# Side-chain substitutions in a nanobody designed against ribonuclease HI

The target is ribonuclease HI from Hyphomicrobiales: MRIVVHTDGSCLHNPGPGGWGAIVCFWDGDTLIERVELSDADLATTNNKMELSAAIVALQHIRGLPHFHPSTPITIISDSQYVVNGATTWLPNWVRNGWRSSDKKPVKNQDLWKAFEFAAAGLSLAFEWVKGHSGNPDNEAADALARATVERLLARA

The starting nanobody, numbered sequentially like the target, is: QVQLVESGGGLVQAGGSLRLSCAASGFTSDIFGMHWYRQAPGKEREWVAAIYYLLDSTHYADSVKGRFTISRDNAKNTVYLQMNSLKPEDTAVYYCNVQAQDSSGKPEKYWGQGTQVTVSA

Here is the predicted structure of the unmutated complex.
């Protein structure tokens, strides 16, 4: 068993209305055994917040599964260098230094990064950066989810 | 002591509605989400809906989207599942699940005892 998560986030004016999507795929060898779609939107957000939110919620969903074991390999596929670099390089340093950036100011989006740290705790987690709009069907599906959910939010506003 | 108590289950005709409640007690401010799962006879427990507190977002399995709504009362540690347009295939024991820190600060899952929902044709 391995889990692959495809994430995407967007924001109309950045900052402004935005949305995120996540496709959680469960694999047994080359066989897809389950596929879950997650998405949400916010009237006042940023691209970086939406990209990070997709990863957080996907991990919260996976962690909550009745039969999930923390040693199960999870790969998050993202076109966000913010998410990939933050999760793999910046977050360990932030935890160690009390959540200060290199210029000694508080880390931006600290509340979301703390949520990510909690959701990721003890998991076998890897990140893979991909170039956006690469034609991968699941990455395109995550983009479509993000767009659809923000459109629904704006229609109610 | 951590406790989760589900309530609101019962027998209902197809097309009817029920509202489930999950009351959480004994938790501190470190709860980060609550989920509803269900288990039909002879099947594995399946995810139904989730609400995440930090992001204040709600999510649903495809089989219940548009019919079920998860919500919470911020003043109470209580989560609700409003179930409308019920179908016989919604028949199951419904469980709530909380993800929170244990005494050492590690993420841990807590389960309730379940409430039976039966939808008759």
């Amino acid at each position: 068993m391995r889990i692959v998560v495809h994430t995407d986030g967007s924001c109309l004016h950045n900052p402004g209305p935005g949305g995120w999507g996540a496709i959680v795929c469960f694999w047994d060898g080359d066989t897809l055994i389950e596929r879950v779609e997650l998405s949400d939107a916010d009237l006042a957000t940023t691209n970086n917040k939406m990209e990070l939110s997709a990863a957080i919620v996907a991990l919260q969903h996976i962690r909550g599964l009745p039969h999930f074991h923390p040693s199960t390999p999870i790969t998050i596929i993202s076109d966000s260098q913010y998410v990939v670099n933050g999760a793999t390089t910046w977050l360990p340093n932030w935890v160690r230094n009390g959540w200060r950036s290199s210029d000694k100011k508080p880390v931006k989006n600290q509340d979301l990064w703390k949520a990510f740290e909690f959701a990721a705790a003890g998991l076998s987690l890897a990140f893979e950066w991909v170039k956006g709009h690469s034609g991968n069907p699941d990455n395109e599906a995550a983009d479509a989810l993000a767009r659809a959910t923000v459109e629904r939010l704006l229609a109610r506003a | 002591q951590v406790q989760l108590v589900e309530s609101g289950g019962g027998l209902v005709q197809a097309g009817g509605s029920l509202r489930l409640s999950c009351a959480a007690s004994g938790f501190t401010s470190d709860i980060f989400g609550m989920h509803w799962y269900r288990q039909a006879p002879g099947k594995e427990r399946e995810w139904v809906a989730a609400i995440y507190y930090l992001l204040d977002s709600t999510h649903y399995a495809d089989s219940v989207k548009g019919r079920f709504t998860i919500s919470r009362d911020n003043a109470k540690n209580t989560v609700y599942l409003q179930m409308n347009s019920l179908k016989p295939e919604d028949t199951a024991v419904y469980y709530c699940n909380v993800q929170a820190q244990d005494s050492s600060g590690k993420p841990e899952k807590y389960w309730g005892q379940g409430t039976q929902v039966t939808v008759s044709a």

All structures, and all gains, losses and neutral effects on binding, are computational estimates rather than measurements.

(1) His59Tyr, in CDR2, is predicted to reduce affinity sharply relative to the starting design, the first template. The histidine rests against target Trp20 and Val57 and hydrogen-bonds to the backbone of target Ser39. The variant has no reliable pose, so its contacts are unknown, but the larger ring may not fit.

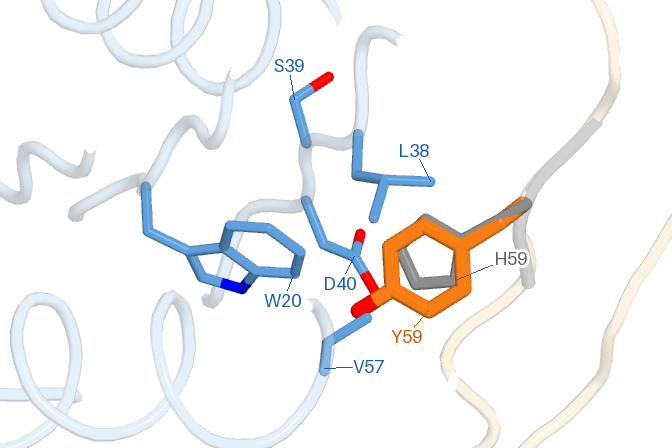
His59Tyr overlaid on the earlier pose near target Trp20, Ser39 and Val57, with the old side chain gray, the new one orange and target residues blue. Dashes in these pictures mark polar contacts in a single prediction; a bond that most other predictions lack is treated as absent in the text.

(2) Ser57Thr, also in CDR2, greatly strengthens modelled binding. Serine merely lies against Asp40, on a target strand, whereas threonine hydrogen-bonds to it, although binder His59 loses its bond to target Ser39. The added methyl group probably helps orient the hydroxyl. This variant becomes the template.

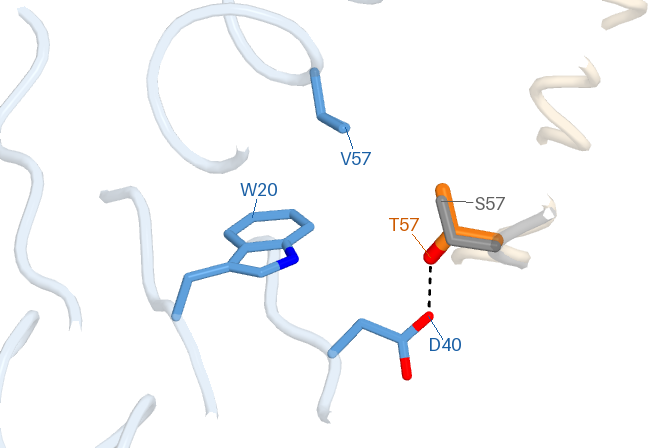
Ser57Thr with target Trp20, Asp40 and Val57.

(3) The Thr57Val variant is expected to be a much weaker binder than the template, and no dependable pose emerges. Valine keeps threonine's branched shape but lacks a hydroxyl to offer target Asp40, which suggests that shape alone is insufficient here.

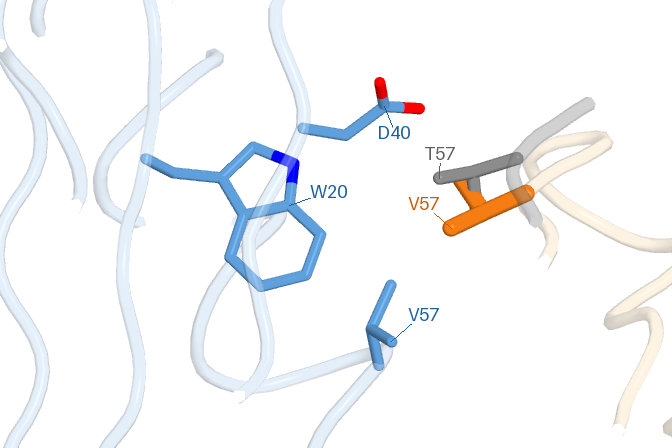
Thr57Val with target Trp20, Asp40 and Val57.

(4) With His59Leu, the predicted grip on the target is far looser. In the template, histidine touches target Trp20, Leu38, Ser39 and Val57; leucine retains only Leu38. Since tyrosine also fares badly, the site seems to suit a small, flat, polar ring.

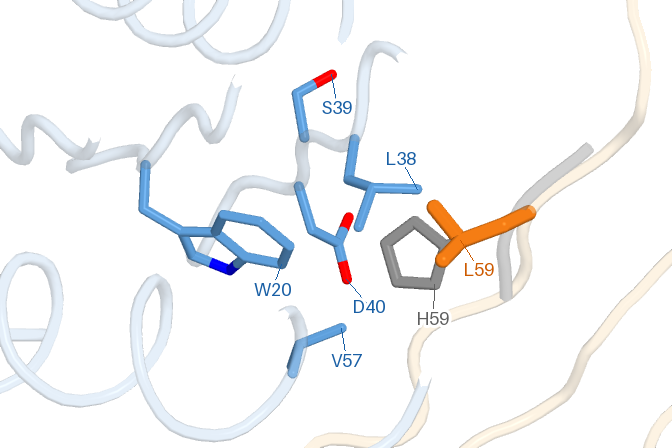
His59Leu with target Trp20, Leu38, Ser39 and Val57.

(5) Tyr52Val, in CDR2, brings a steep decline in computed affinity. The tyrosine lies along a target helix, contacting Val57 and Gln60 and hydrogen-bonding to the His61 backbone. The variant cannot be placed with confidence, plausibly because valine has neither the reach nor the hydroxyl for these interactions.

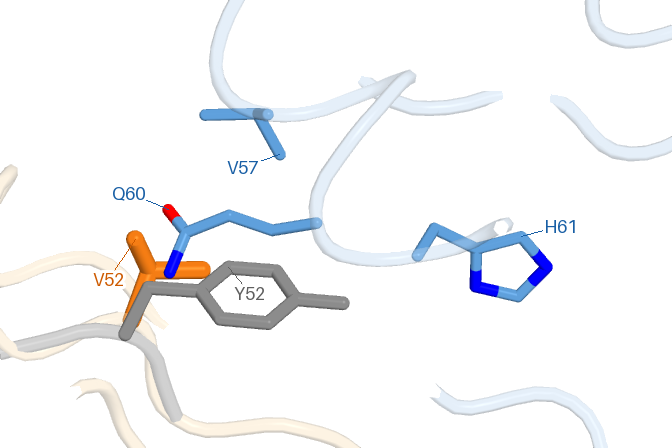
Tyr52Val overlaid on the earlier pose, with target Val57, Gln60 and His61.

(6) Pro107Ala, in CDR3, is predicted to be affinity-reducing. Proline sits against target Arg63, Phe118 and Ala121, while alanine only grazes Arg63. Elsewhere, binder Phe32, His35 and Tyr52 gain interactions, but binder Thr57 loses its hydrogen bond to target Asp40. The proline ring likely supplies both contact surface and loop rigidity.

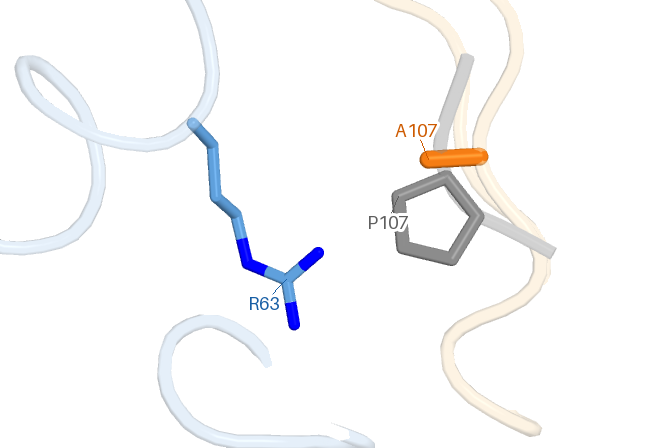
Pro107Ala beside target Arg63, with the old binder overlaid on the new pose.

(7) Tyr52Asn greatly weakens modelled binding and, like valine at this position, yields no trustworthy pose. Asparagine can form hydrogen bonds, but is probably too short to span target Val57, Gln60 and His61. Both results point to a need for the long aromatic side chain.

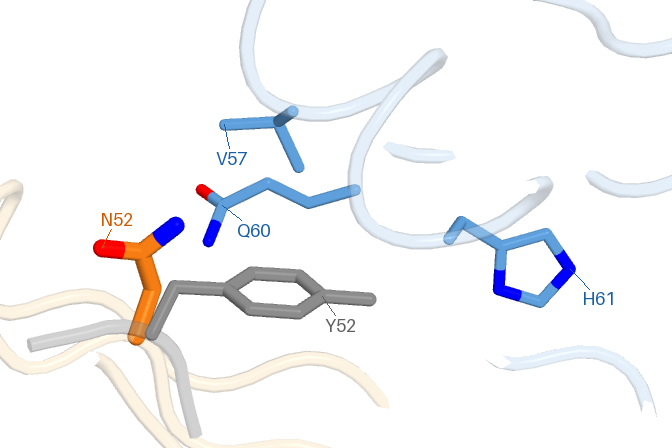
Tyr52Asn overlaid on the earlier pose, with target Val57, Gln60 and His61.

(8) The Leu55Ile variant, altered in CDR2, is expected to bind more strongly than the template. Isoleucine keeps leucine's contacts with target Ser53 and Ile56 and adds Val57 on the same helix. Binder His35, Leu54 and Thr57 also gain contacts, with target Gly64, Gln60 and Val57 respectively. Branching nearer the backbone appears to fit this largely nonpolar patch better, and the substitution is carried forward.

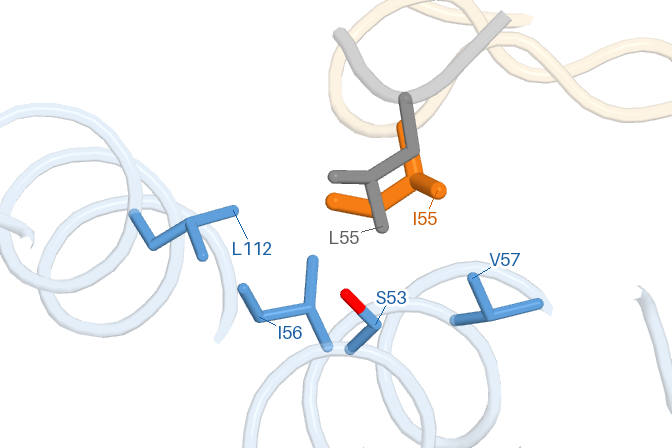
Leu55Ile with target Ser53, Ile56, Val57 and Leu112.

(9) Gln101Phe, in CDR3, loosens the predicted grip. Both side chains lie against Phe118 on a target helix, so the aromatic ring finds no additional partner. The contacts do not explain the decrease.

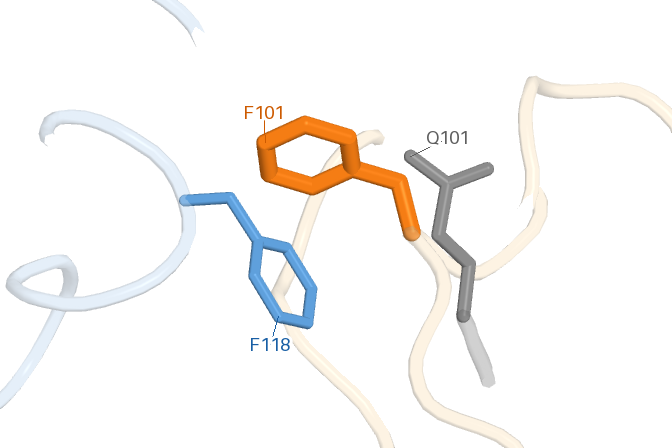
Gln101Phe beside target Phe118.

(10) For Ile55Lys, computed affinity falls far below the template's. Lysine gives up target Ser53, Ile56 and Val57 and only brushes Asp42. Neighboring binder Leu54 trades target Gln60 and Ala115 for Ser53 and Leu112, and binder Thr57 loses target Val57. A flexible, charged side chain seems poorly suited to the patch that leucine and isoleucine cover.

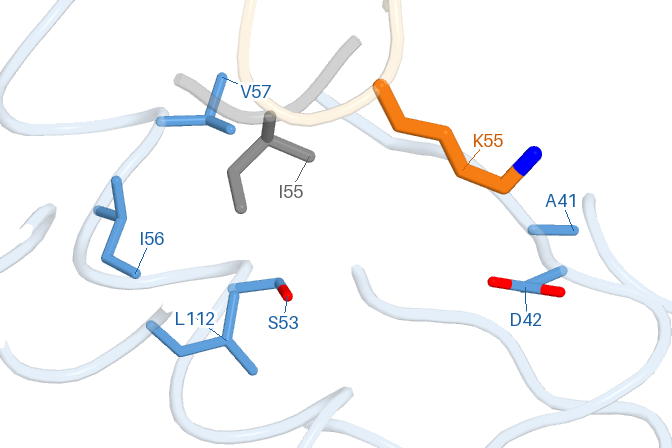
Ile55Lys with target Asp42, Ser53, Ile56 and Val57.

(11) Gln99Gly, in CDR3, is predicted to be strongly affinity-reducing. In the template, the glutamine hydrogen-bonds to both the backbone and the side chain of target Gln60; glycine makes no persistent contact. The binder's Phe32 backbone also loses its bond to Gln60, and its Pro107 leaves target Phe118 and meets Gly122. The glutamine thus appears to anchor the surrounding interface.

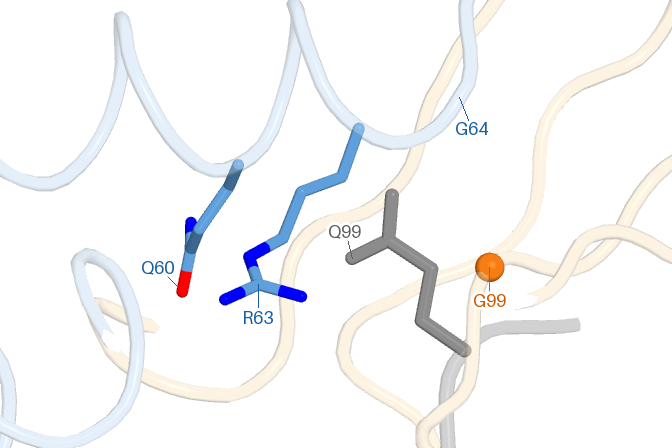
Gln99Gly with target Gln60, Arg63 and Gly64.

(12) Gln99Asp also weakens modelled binding greatly. Aspartate touches target Arg63 but forms neither bond to target Gln60, and binder His35, Tyr52 and Leu54 each lose a contact. It is shorter than glutamine and has no side-chain hydrogen-bond donor, and lying near an opposite charge apparently does not compensate.

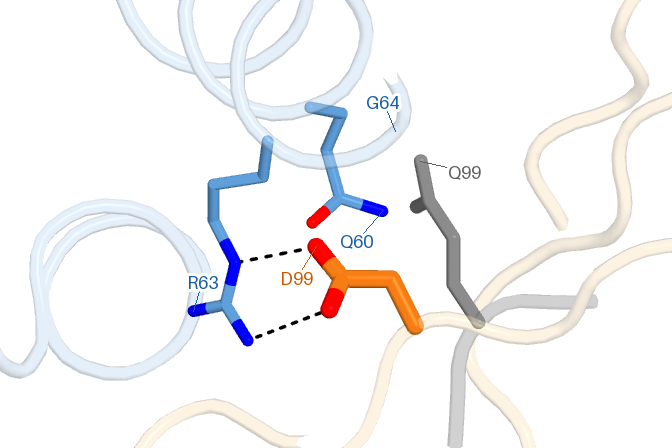
Gln99Asp with target Gln60, Arg63 and Gly64.

(13) The Gln101Met variant is expected to be a weaker binder than the template. Methionine preserves the contact with target Phe118, and binder Lys109 gains a hydrogen bond to the backbone of target Arg63, so the contacts again offer no explanation. With both hydrophobic replacements disfavored, this position may prefer a polar group.

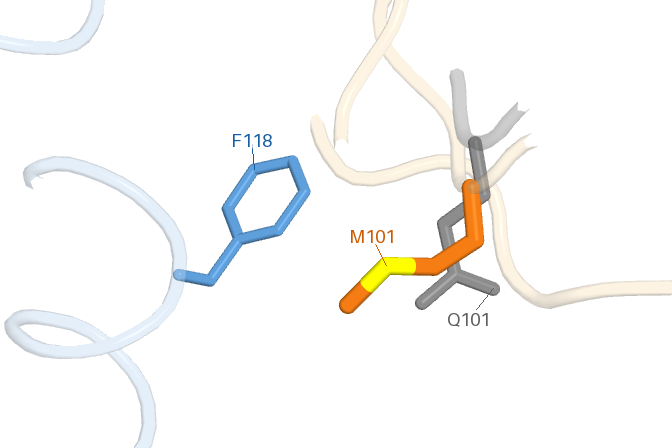
Gln101Met beside target Phe118.

(14) Lys109Asn, in CDR3, tightens the predicted grip. Lysine touches target Gly64 and hydrogen-bonds to the backbone of target Leu65; asparagine instead rests against Arg63, while binder Gln99 adds close contact with target Gln60. The gain comes despite a lost hydrogen bond, perhaps because a positive charge is removed from the vicinity of Arg63. This variant becomes the template.

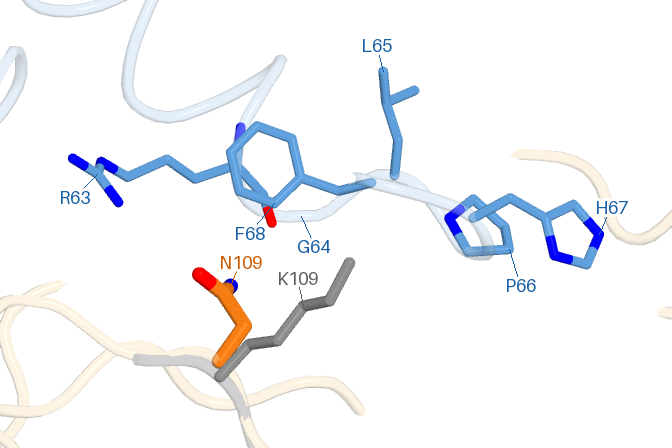
Lys109Asn with target Arg63, Gly64, Leu65 and Pro66.

(15) Asn109Leu leaves computed affinity about level with the template's. The side chain's contact moves from target Arg63 to Gly64, and binder Asn97 gains a hydrogen bond to the Gly64 backbone. That two unlike, uncharged residues perform similarly suggests that removing lysine matters more than installing asparagine. The template keeps Asn109.

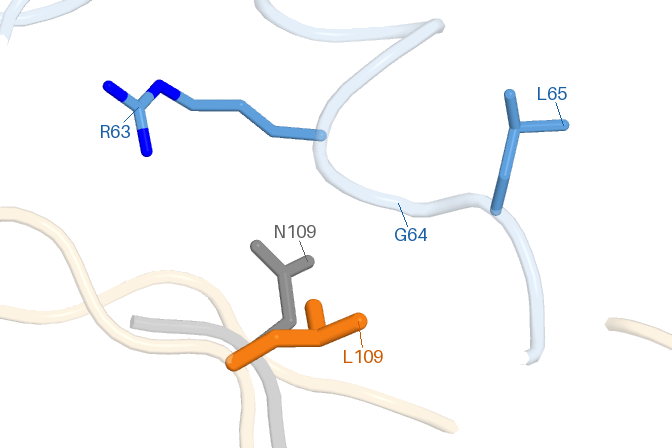
Asn109Leu with target Arg63, Gly64 and Leu65.

(16) Asp56Thr, in CDR2, is predicted to be essentially affinity-neutral. Either side chain makes only glancing contact with target Asp40, which probably explains why removing the negative charge matters so little. The template is unchanged.

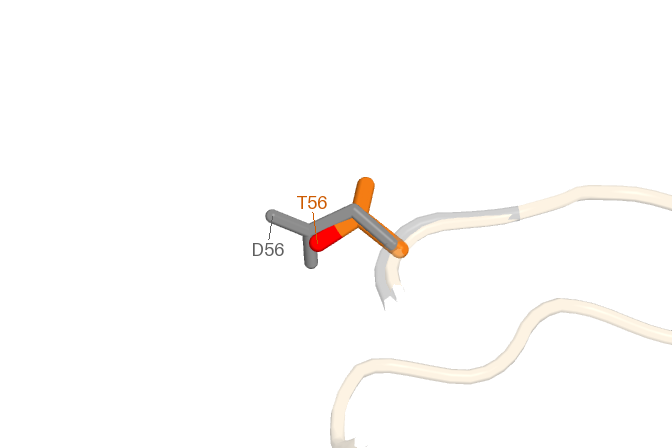
Asp56Thr, with no target residue close enough to be drawn.

The best design overall is Leu55Ile+Ser57Thr+Lys109Asn, which has a confidently modelled interface and is predicted to bind far better than the starting nanobody. Its sequence is: QVQLVESGGGLVQAGGSLRLSCAASGFTSDIFGMHWYRQAPGKEREWVAAIYYLIDTTHYADSVKGRFTISRDNAKNTVYLQMNSLKPEDTAVYYCNVQAQDSSGKPENYWGQGTQVTVSA

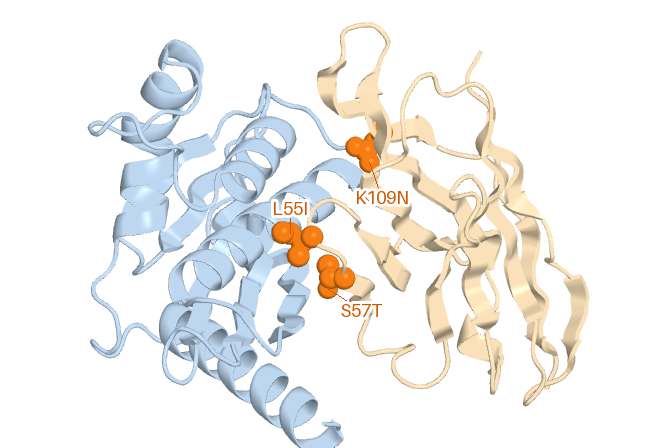
The final complex, with the target pale blue, the binder pale orange and the side chains that differ from the start as orange spheres.

Against this target, the predictions favor a binder that engages the helix from Ser53 to Gly64 together with the adjacent strand. On the helix, they favor a branched hydrophobic residue at binder position 55, preferably isoleucine, a tyrosine at 52 reaching target His61, and a glutamine at 99 bonded to target Gln60. On the strand, they favor threonine at 57, with its hydroxyl bonded to target Asp40, and histidine at 59 against target Leu38 and Ser39. Around target Phe118, proline at 107 and glutamine at 101 are preferred. Binder Phe32 also meets Phe118, and framework Tyr37, Arg45 and Trp111 contact target Pro66, although these positions are untested.

There is more latitude at binder position 56, which accepts aspartate or threonine, and at 109, which accepts asparagine or leucine. The predictions argue against shortening the side chains at 52, 99 or 107, removing the hydroxyl at 57, placing tyrosine or leucine at 59, making 101 hydrophobic, and using lysine at 55 or 109.